# Reshaping an antibody interface against a cro-like protein

How should a binder meet a surface where charged and greasy side chains sit side by side? This site on a putative cro-like protein from Lactobacillaceae mixes arginines, lysines and acidic residues with exposed rings and aliphatic groups. Covering the nonpolar parts risks stripping water from nearby charges without giving them a partner.

The target sequence: MKKEINLALIRERRLKRGFSNEDMAKSLGLASSDKYFRREHGIYKFQASELPALSKKLGIPLEKFFI

The starting antibody Fv: VH: QVQLVQSGAEVKKPGSSVKVSCKASGGTLNKYFVGWVRQAPGQGLEWVGSVIIIWGRTNYARKFQGRVTITADKSSNIAYMELTSLRFEDTAVYYCARSRNPIDEDDDDSGDFAMAVWGQGTTVTVSS VL: QSALTQPPSASGSPGQSVTISCTGTYNDPDNFNYVSWYQQHAGKVPKLMIFEASKRPSGVPDRFSGSKSGNTASLTVSGLQAEDEADYYCSSFGDEPLSIVFGGGTKLTVL

This is the structural model for those sequences.
């Protein structure tokens, strides 16, 4: 199965938890909020190495990221 | 300099379909955000849908969901917007527009959504 | 859902400054870091004047400036000239990836 990240779920959960793009960038080790923005809006892909931190920050199990 | 050239004006009957093309010359569409925007007579700009060709990602405004399809031909540098089940209120000028910065899959500072290059527009008139 | 509100009109005399507001109700205030402004003369295609709230593309005069505060973005045109008479649209992201929202537009009249 082709693995595509559920960007809508990620965005919904980030907003529900009140995290800014900057908060997320820091959690993923990204140098700026723009780098997170591009990931969440589909311009750039989330990297595999970033998914564990994303899972922890948003409280979403890794397997739930995928459509 | 990149230019976007769109297909010519169309007169259509209600219930029919239209497919508008948008060809880039002097540049490419493949690594860019491409938006489709329409403007009804005397009205403002309205987003119809978008595509990022390199990622195969599309999205459409909710009011057009189920009636619009945006596709692209990577080899010919052409994007298409097809709108089906045409209604009188679909009468508008339809624009394609391309973003400023190309996407580089190795650079997470690349790419944007700002629509810097616009086609000349395609007038679609829906009339009985 | 996401909507951008602009005043329907604005006016100024040559040499003055005019500011056009763009106000949204967003769940996500970070969207205002990515507001664009477009100029459209009657019968012409839109032209990008400002991107990422405050940046100017090459070739846009520095008398066009953008700013944001909270959920309001602003376009300021200083040293107003007759050629600045046009419709101005703000835009930002909508509720979903790749989605765009436009403001209703502001007709700027140079008196």
């Amino acid at each position: 199965m082709k693995k595509e990240i559920n960007l809508a779920l990620i965005r919904e959960r980030r907003l529900k938890r009140g995290f800014s793009n900057e908060d997320m960038a820091k959690s993923l080790g990204l140098a700026s909020s723009d780098k997170y923005f591009r990931r969440e809006h589909g311009i750039y892909k989330f990297q595999a190495s970033e998914l564990p931190a994303l899972s922890k920050k948003l409280g979403i199990p890794l397997e739930k990221f995928f459509i | 300099q990149v230019q976007l050239v769109q297909s010519g004006a169309e007169v259509k009957k209600p219930g029919s379909s239209v497919k508008v093309s948008c060809k880039a010359s002097g540049g490419t569409l493949n690594k860019y955000f491409v938006g489709w925007v329409r403007q009804a007579p005397g009205q403002g700009l309205e987003w119809v849908g978008s595509v990022i060709i390199i990622w195969g990602r599309t999205n459409y405004a909710r009011k057009f969901q189920g009636r619009v399809t945006i596709t692209a031909d990577k080899s010919s540098n052409i994007a298409y917007m097809e709108l089906t089940s045409l209604r009188f209120e679909d009468t508008a000028v339809y624009y394609c527009a391309r973003s400023r910065n190309p996407i580089d899959e190795d650079d997470d500072d690349s790419g944007d959504f700002a629509m810097a290059v616009w086609g000349q527009g395609t007038t679609v008139t829906v009339s009985s | 859902q996401s909507a951008l509100t602009q005043p329907p009109s604005a006016s100024g005399s040559p040499g003055q400054s005019v500011t056009i507001s763009c106000t949204g109700t967003y769940n996500d205030p970070d969207n205002f870091n990515y507001v664009s402004w477009y100029q459209q003369h009657a019968g012409k295609v839109p032209k990008l004047m400002i991107f990422e709230a405050s940046k100017r593309p090459s070739g846009v005069p520095d008398r066009f400036s953008g700013s944001k505060s909270g959920n309001t973005a602003s376009l300021t045109v200083s040293g107003l000239q007759a050629e600045d008479e046009a419709d101005y649209y703000c835009s930002s992201f909508g509720d979903e990836p790749l989605s765009i929202v436009f403001g209703g537009g502001t007709k700027l009249t140079v008196l």

Numbering runs sequentially along each chain. All structures and outcomes here are computed predictions, untested by experiment. Each design is built on the best one so far, called the template, and compared with it.

## Design 1: heavy-chain S110V and F113Y

Under this variant, interaction with the target is predicted to be disfavoured. Heavy-chain S110 hydrogen-bonds through its backbone to target R38, which valine only grazes. Heavy-chain Y113 makes its own bond to R38 and still meets target I43, but loses phenylalanine's contacts with target F37 and H41. The new bond apparently does not repay the losses, and the template stays.

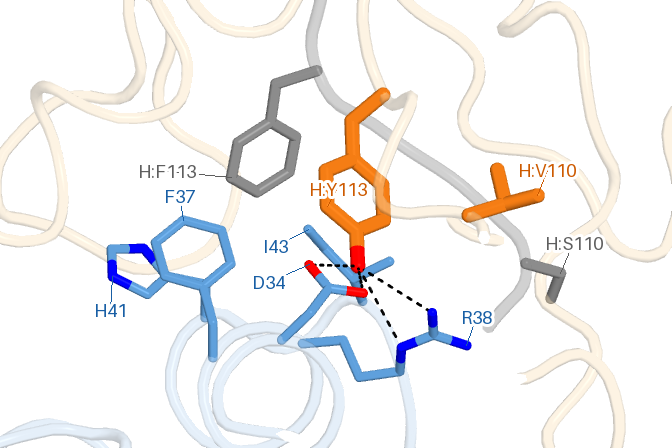
Heavy-chain S110V and F113Y near target D34, F37, R38, H41 and I43, with old side chains gray, new ones orange and target residues blue. Each close-up shows one of several predicted models, with close polar atoms joined by dashes; the description keeps to bonds found in a majority of the models.

## Design 2: heavy-chain I52T and light-chain Y34E

The predicted binding verdict for this pair: worsened. The smaller threonine loses isoleucine's contact with target I43. Light-chain Y34 hydrogen-bonds to target D34, whereas glutamate puts a second negative charge beside it. Lost packing and repulsion may both contribute, and neither substitution is kept.

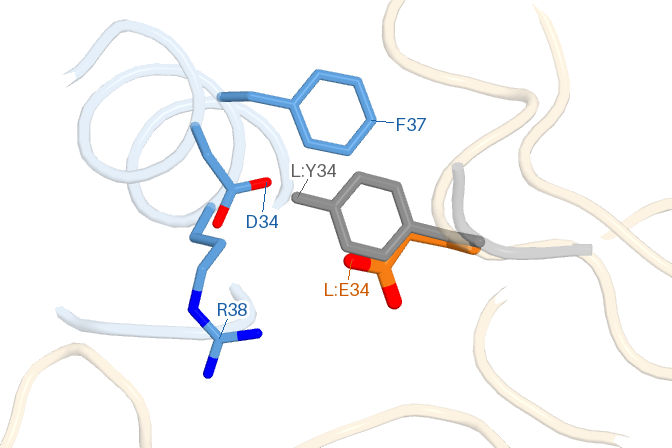
Light-chain Y34E beside target D34, F37 and R38, with the old binder laid onto the new pose.

## Design 3: heavy-chain W55Y and F113N

This design is expected to bind on par with the template. Tyrosine still rests against target K45 but lacks tryptophan's hydrogen bond to the target I43 backbone, and asparagine finds no lasting partner. New hydrogen bonds elsewhere, including light-chain D30 to target S33, may compensate. The template is unchanged.

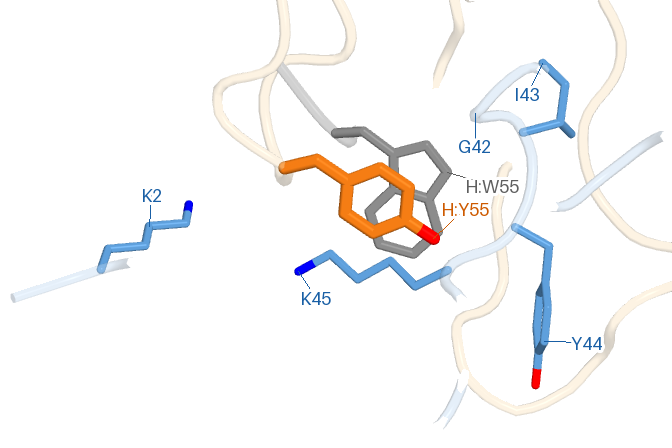
Heavy-chain W55Y with target G42, I43, Y44 and K45.

## Design 4: heavy-chain D109S and F113E

With these substitutions, the modelled interaction is favoured. Serine replaces aspartate's salt bridge to target K35 with a hydrogen bond, and a backbone bond to target R38 passes from heavy-chain position 109 to D108. Glutamate gives up phenylalanine's packing and only brushes target I43.

These contacts do not readily explain the gain, though moving a negative charge along the loop may suit this basic surface. Both substitutions enter the template.

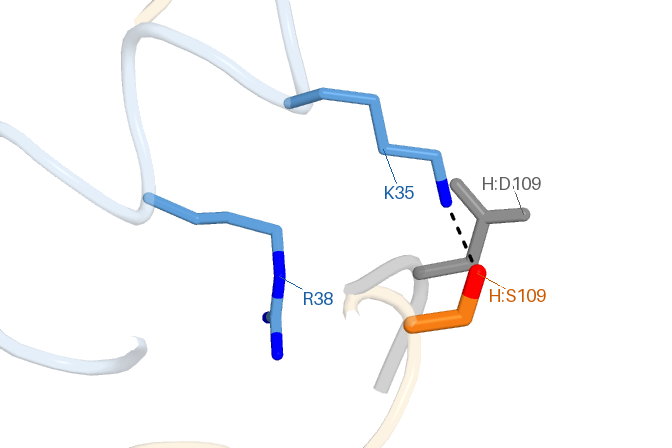
Heavy-chain D109S with target K35 and R38.

## Design 5: heavy-chain D107W and light-chain Y34H

The computed verdict is that binding worsens. Heavy-chain position 107 only skims the target with either residue, but neighbouring D108 loses its salt bridge to target K35. Histidine preserves the hydrogen bond to target D34 and the contact with F37, while losing tyrosine's packing against D34 and R38. Either loss could matter, and the pair is dropped.

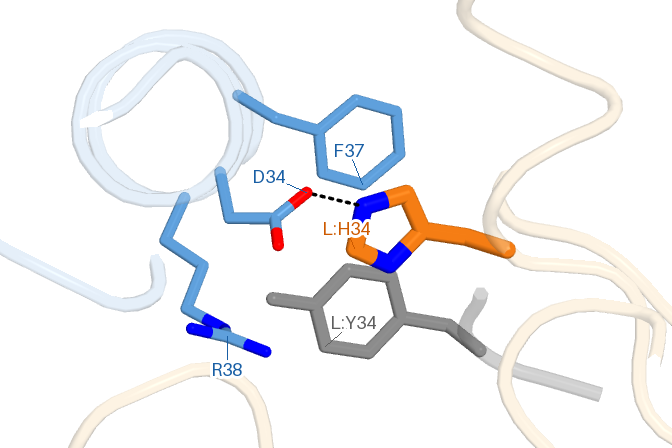
Light-chain Y34H with target D34, F37 and R38.

## Design 6: heavy-chain W55I and light-chain G94P

This binder is predicted to be far looser than the template, which stays. Beforehand, heavy-chain W55 lies across target I43, Y44 and K45, and the light-chain G94 backbone bonds to target H41. The variant cannot be placed reliably, so its contacts are unknown. Isoleucine offers less surface and proline restricts the backbone, so either could be disruptive.

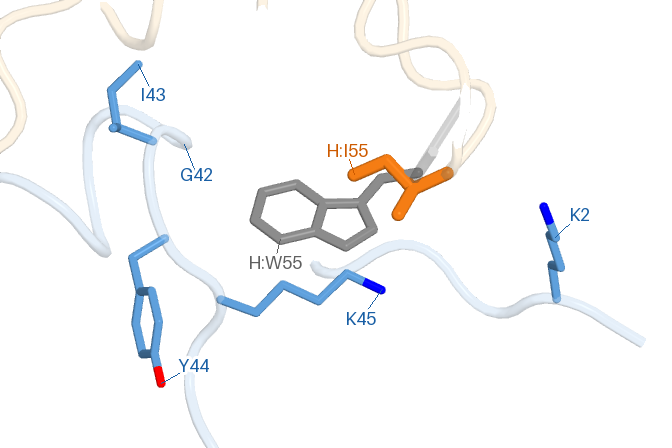
Heavy-chain W55I laid onto the earlier design's pose, near target G42, I43, Y44 and K45.

## Design 7: heavy-chain G111A and light-chain Y34F

Under this pair, interaction with the target is expected to be favoured. Alanine exchanges glycine's backbone bond to target R38 for packing against target Y44. Phenylalanine loses the hydrogen bond to target D34 but keeps its ring against D34, F37 and R38. Heavy-chain F33 and I52 also settle onto target I43.

Better nonpolar packing plausibly outweighs the lost bonds, although neither substitution can take sole credit. Both join the template.

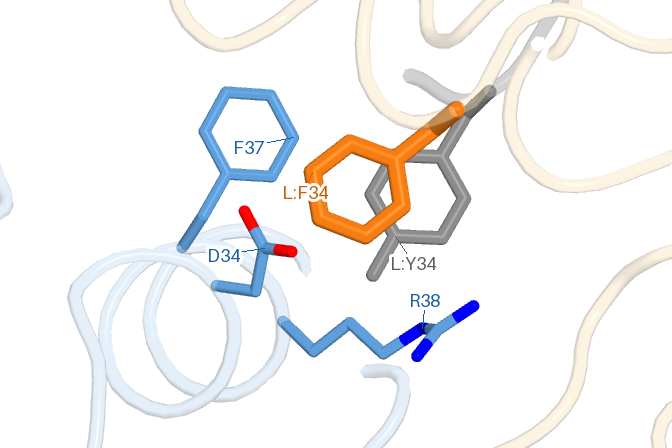
Light-chain Y34F with target D34, F37 and R38.

## Design 8: heavy-chain I52L and E113W

The verdict on modelled binding: much worse. In the current template, heavy-chain E113 forms a salt bridge with target R38, which tryptophan cannot replace. Both new residues still touch target I43, but the binder shifts and heavy-chain F33 loses that contact. Lost charge pairing and added bulk are plausible causes. Neither substitution is retained.

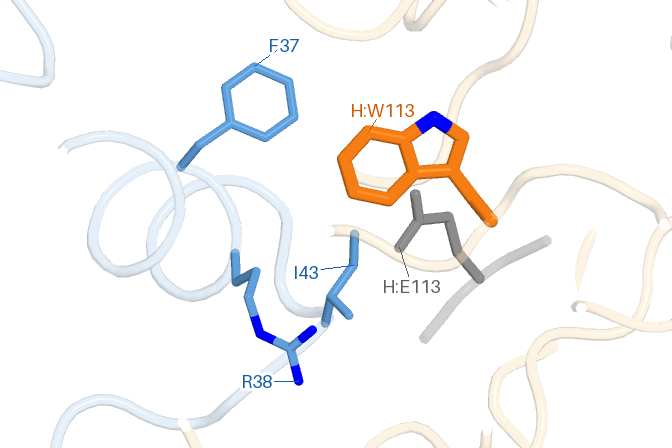
Heavy-chain E113W with target F37, R38 and I43.

## Design 9: heavy-chain E105D and light-chain F93Y

The prediction is a far looser binder, so the template stands. Aspartate keeps the backbone bond to target Y44, and tyrosine keeps the packing against target F37, H41 and I43. These direct contacts do not explain the drop. Heavy-chain D107 and D108 do lose backbone bonds to target Y44, suggesting a disturbed loop.

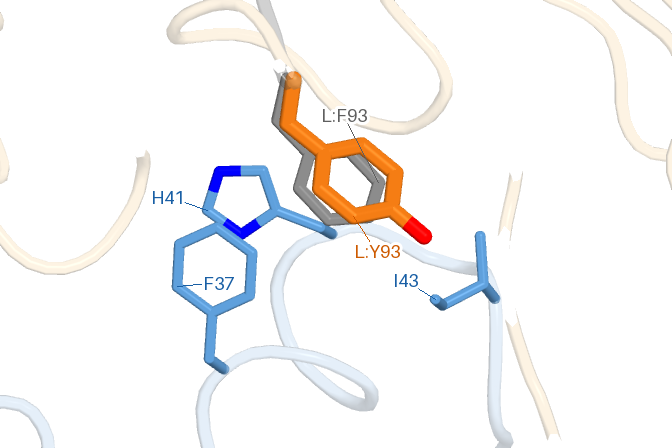
Light-chain F93Y with target F37, H41 and I43.

## Design 10: heavy-chain D112S and light-chain F93L

Here the computed interaction is strongly disfavoured. Serine loses only a glancing contact with target I43. Leucine reaches target F37 but no longer spans H41 and I43 as phenylalanine does, which suggests that this patch suits a broad ring. Heavy-chain packing against target I43 and Y44 also thins, and the pair is discarded.

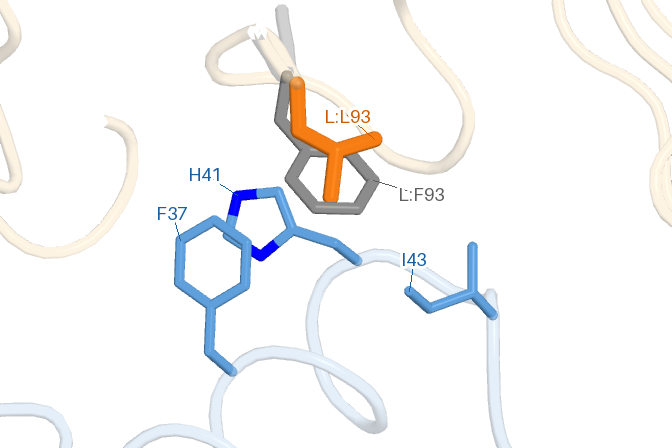
Light-chain F93L with target F37, H41 and I43.

## Design 11: heavy-chain D106E and light-chain L98Y

The predicted verdict on binding: worsened. Either acid sits at the fringe of target Y44. Tyrosine retains leucine's backbone bond to target H41 and its contact with G42, and also reaches target L7. Heavy-chain W55 slips off target I43, but the contacts give no clear cause. The template remains.

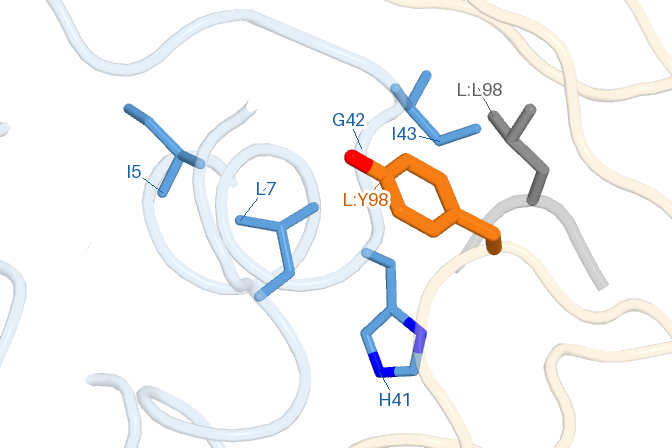
Light-chain L98Y with target L7, H41, G42 and I43.

## Design 12: heavy-chain W55Y and light-chain F34Y

This variant is expected to bind far more loosely than the template and is set aside. Heavy-chain Y55 touches target Y44 and K45 but misses I43. Light-chain Y34 regains its hydrogen bond to target D34 while losing contact with R38. Since W55Y is tolerated alongside F113N in design 3, any cost it carries here probably depends on context.

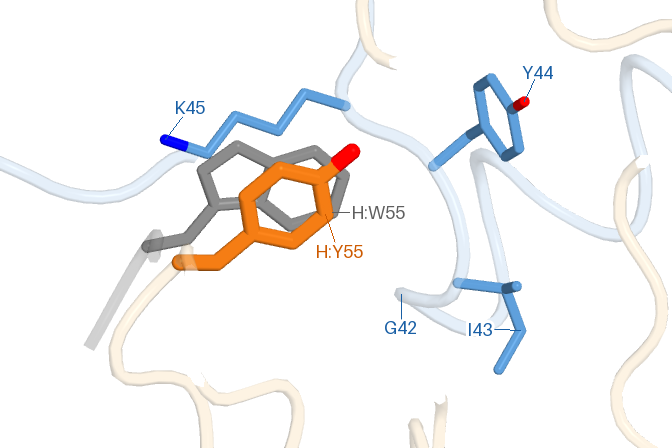
Heavy-chain W55Y beside target G42, I43, Y44 and K45.

## Design 13: heavy-chain D108E and light-chain N31D

Under these substitutions, interaction is predicted to be strongly disfavoured. The longer glutamate keeps the salt bridges to target K35 and R39, but loses packing against R39 and the backbone bond to target Y44. Light-chain D31 stays against target F37 and adds salt bridges to R11 and R14. The extra charge pairs may fail to offset a poorer heavy-chain fit, or may crowd an already acidic light-chain loop. Neither change is kept.

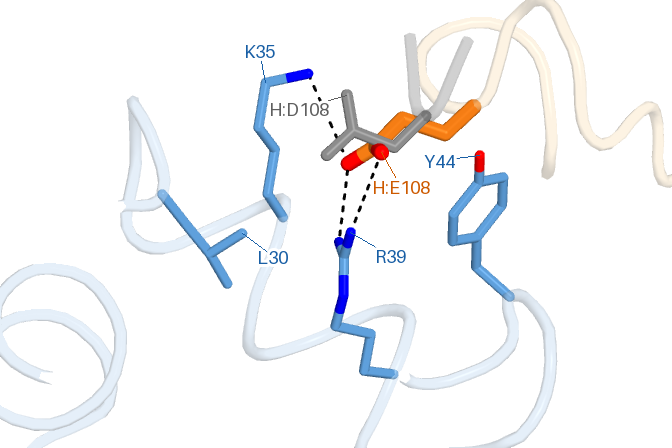
Heavy-chain D108E with target L30, K35, R39 and Y44.

## Design 14: heavy-chain W55Y and E113S

The computed binding verdict: greatly worsened. Tyrosine holds onto target K45 but loses I43 and Y44. Serine gives up both the salt bridge to target R38 and the contact with I43, while heavy-chain D108 loses its bridge to target R39. Packing and charge pairing seem to suffer together, and the template stays.

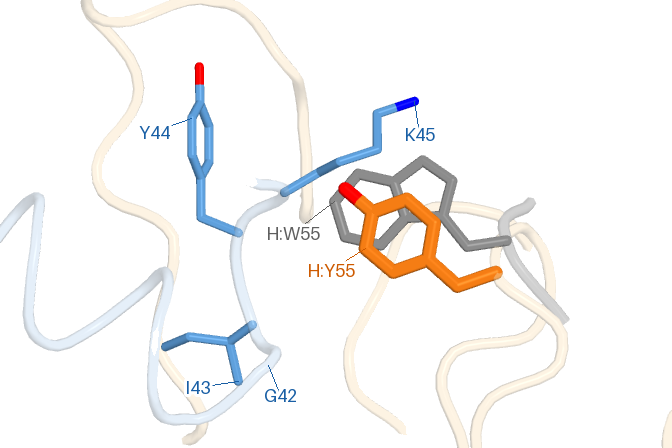
Heavy-chain W55Y near target G42, I43, Y44 and K45.

## Design 15: heavy-chain S109F and light-chain N33L

The modelled binder is far looser than the template. Phenylalanine forfeits serine's hydrogen bond to target K35 and finds no stable contact. Leucine loses asparagine's bond to target D34 and lies against target N21 and F37 instead. Nonpolar groups appear to be poor replacements for these polar partners, so neither goes forward.

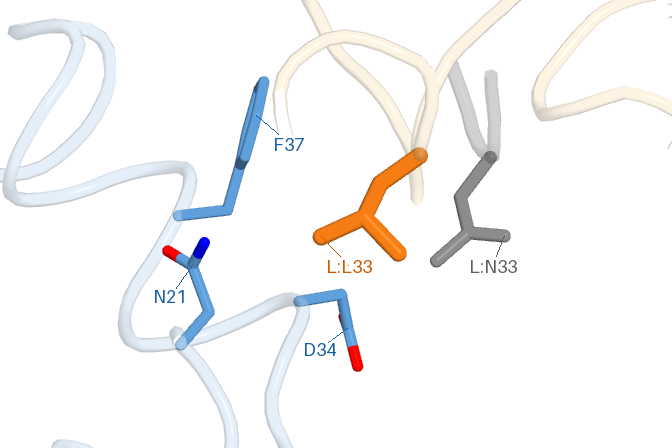
Light-chain N33L with target N21, D34 and F37.

## Design 16: light-chain N33D and P97M

With this pair, the predicted interaction is disfavoured. Aspartate replaces a hydrogen bond to target D34 with a nearby like charge. Methionine extends proline's contact with target L7 to A8 and R11, but repulsion may outweigh that extra packing. The template is retained.

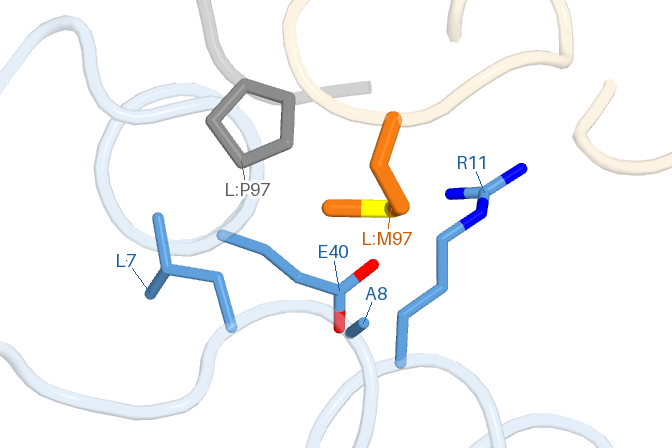
Light-chain P97M near target L7, A8, R11 and E40, with the old binder laid onto the new pose.

## The resulting antibody

Design 7 is the best overall, carrying heavy-chain D109S, G111A and F113E with light-chain Y34F. It is predicted to bind far better than the starting antibody, and its interface is modelled with confidence.

Its sequence: VH: QVQLVQSGAEVKKPGSSVKVSCKASGGTLNKYFVGWVRQAPGQGLEWVGSVIIIWGRTNYARKFQGRVTITADKSSNIAYMELTSLRFEDTAVYYCARSRNPIDEDDDSSADEAMAVWGQGTTVTVSS VL: QSALTQPPSASGSPGQSVTISCTGTYNDPDNFNFVSWYQQHAGKVPKLMIFEASKRPSGVPDRFSGSKSGNTASLTVSGLQAEDEADYYCSSFGDEPLSIVFGGGTKLTVL

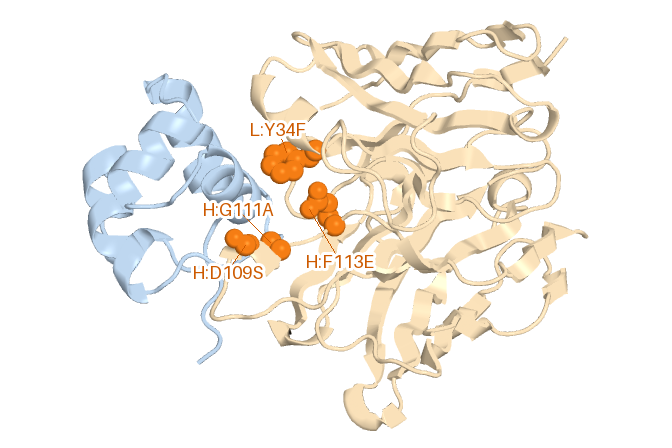
The whole final complex, with the target pale blue, the binder pale orange and side chains that differ from the start as orange spheres.

## What this target wants from a binder

Because the substitutions come in pairs, preferences at single positions are inferences. The predictions favour aromatic cover for the target's nonpolar patches: phenylalanine at light-chain 34 and 93 around target F37, with the latter extending to H41 and I43. Heavy-chain W55 spans target I43, Y44 and K45, although tyrosine is tolerated there in one setting. Heavy-chain I52 and the small A111 add packing against target I43 and Y44, respectively.

Around this core, they favour well-placed acids: heavy-chain D108 for target K35 and R39, heavy-chain E113 and light-chain E52 for target R38, and light-chain D28 for target R11 and R14, though these light-chain acids are never varied. Neutral hydrogen-bonding side chains appear to suit heavy-chain 109, facing target K35, and light-chain 33, facing target D34.

The predictions argue against acids beside target D34, greasy replacements for those neutral partners, and changes that disturb the heavy-chain backbone bonds to target Y44. Even conservative substitutions, or ones that add salt bridges, can accompany much weaker predicted binding, so each new contact has to be weighed against what the rest of the interface loses.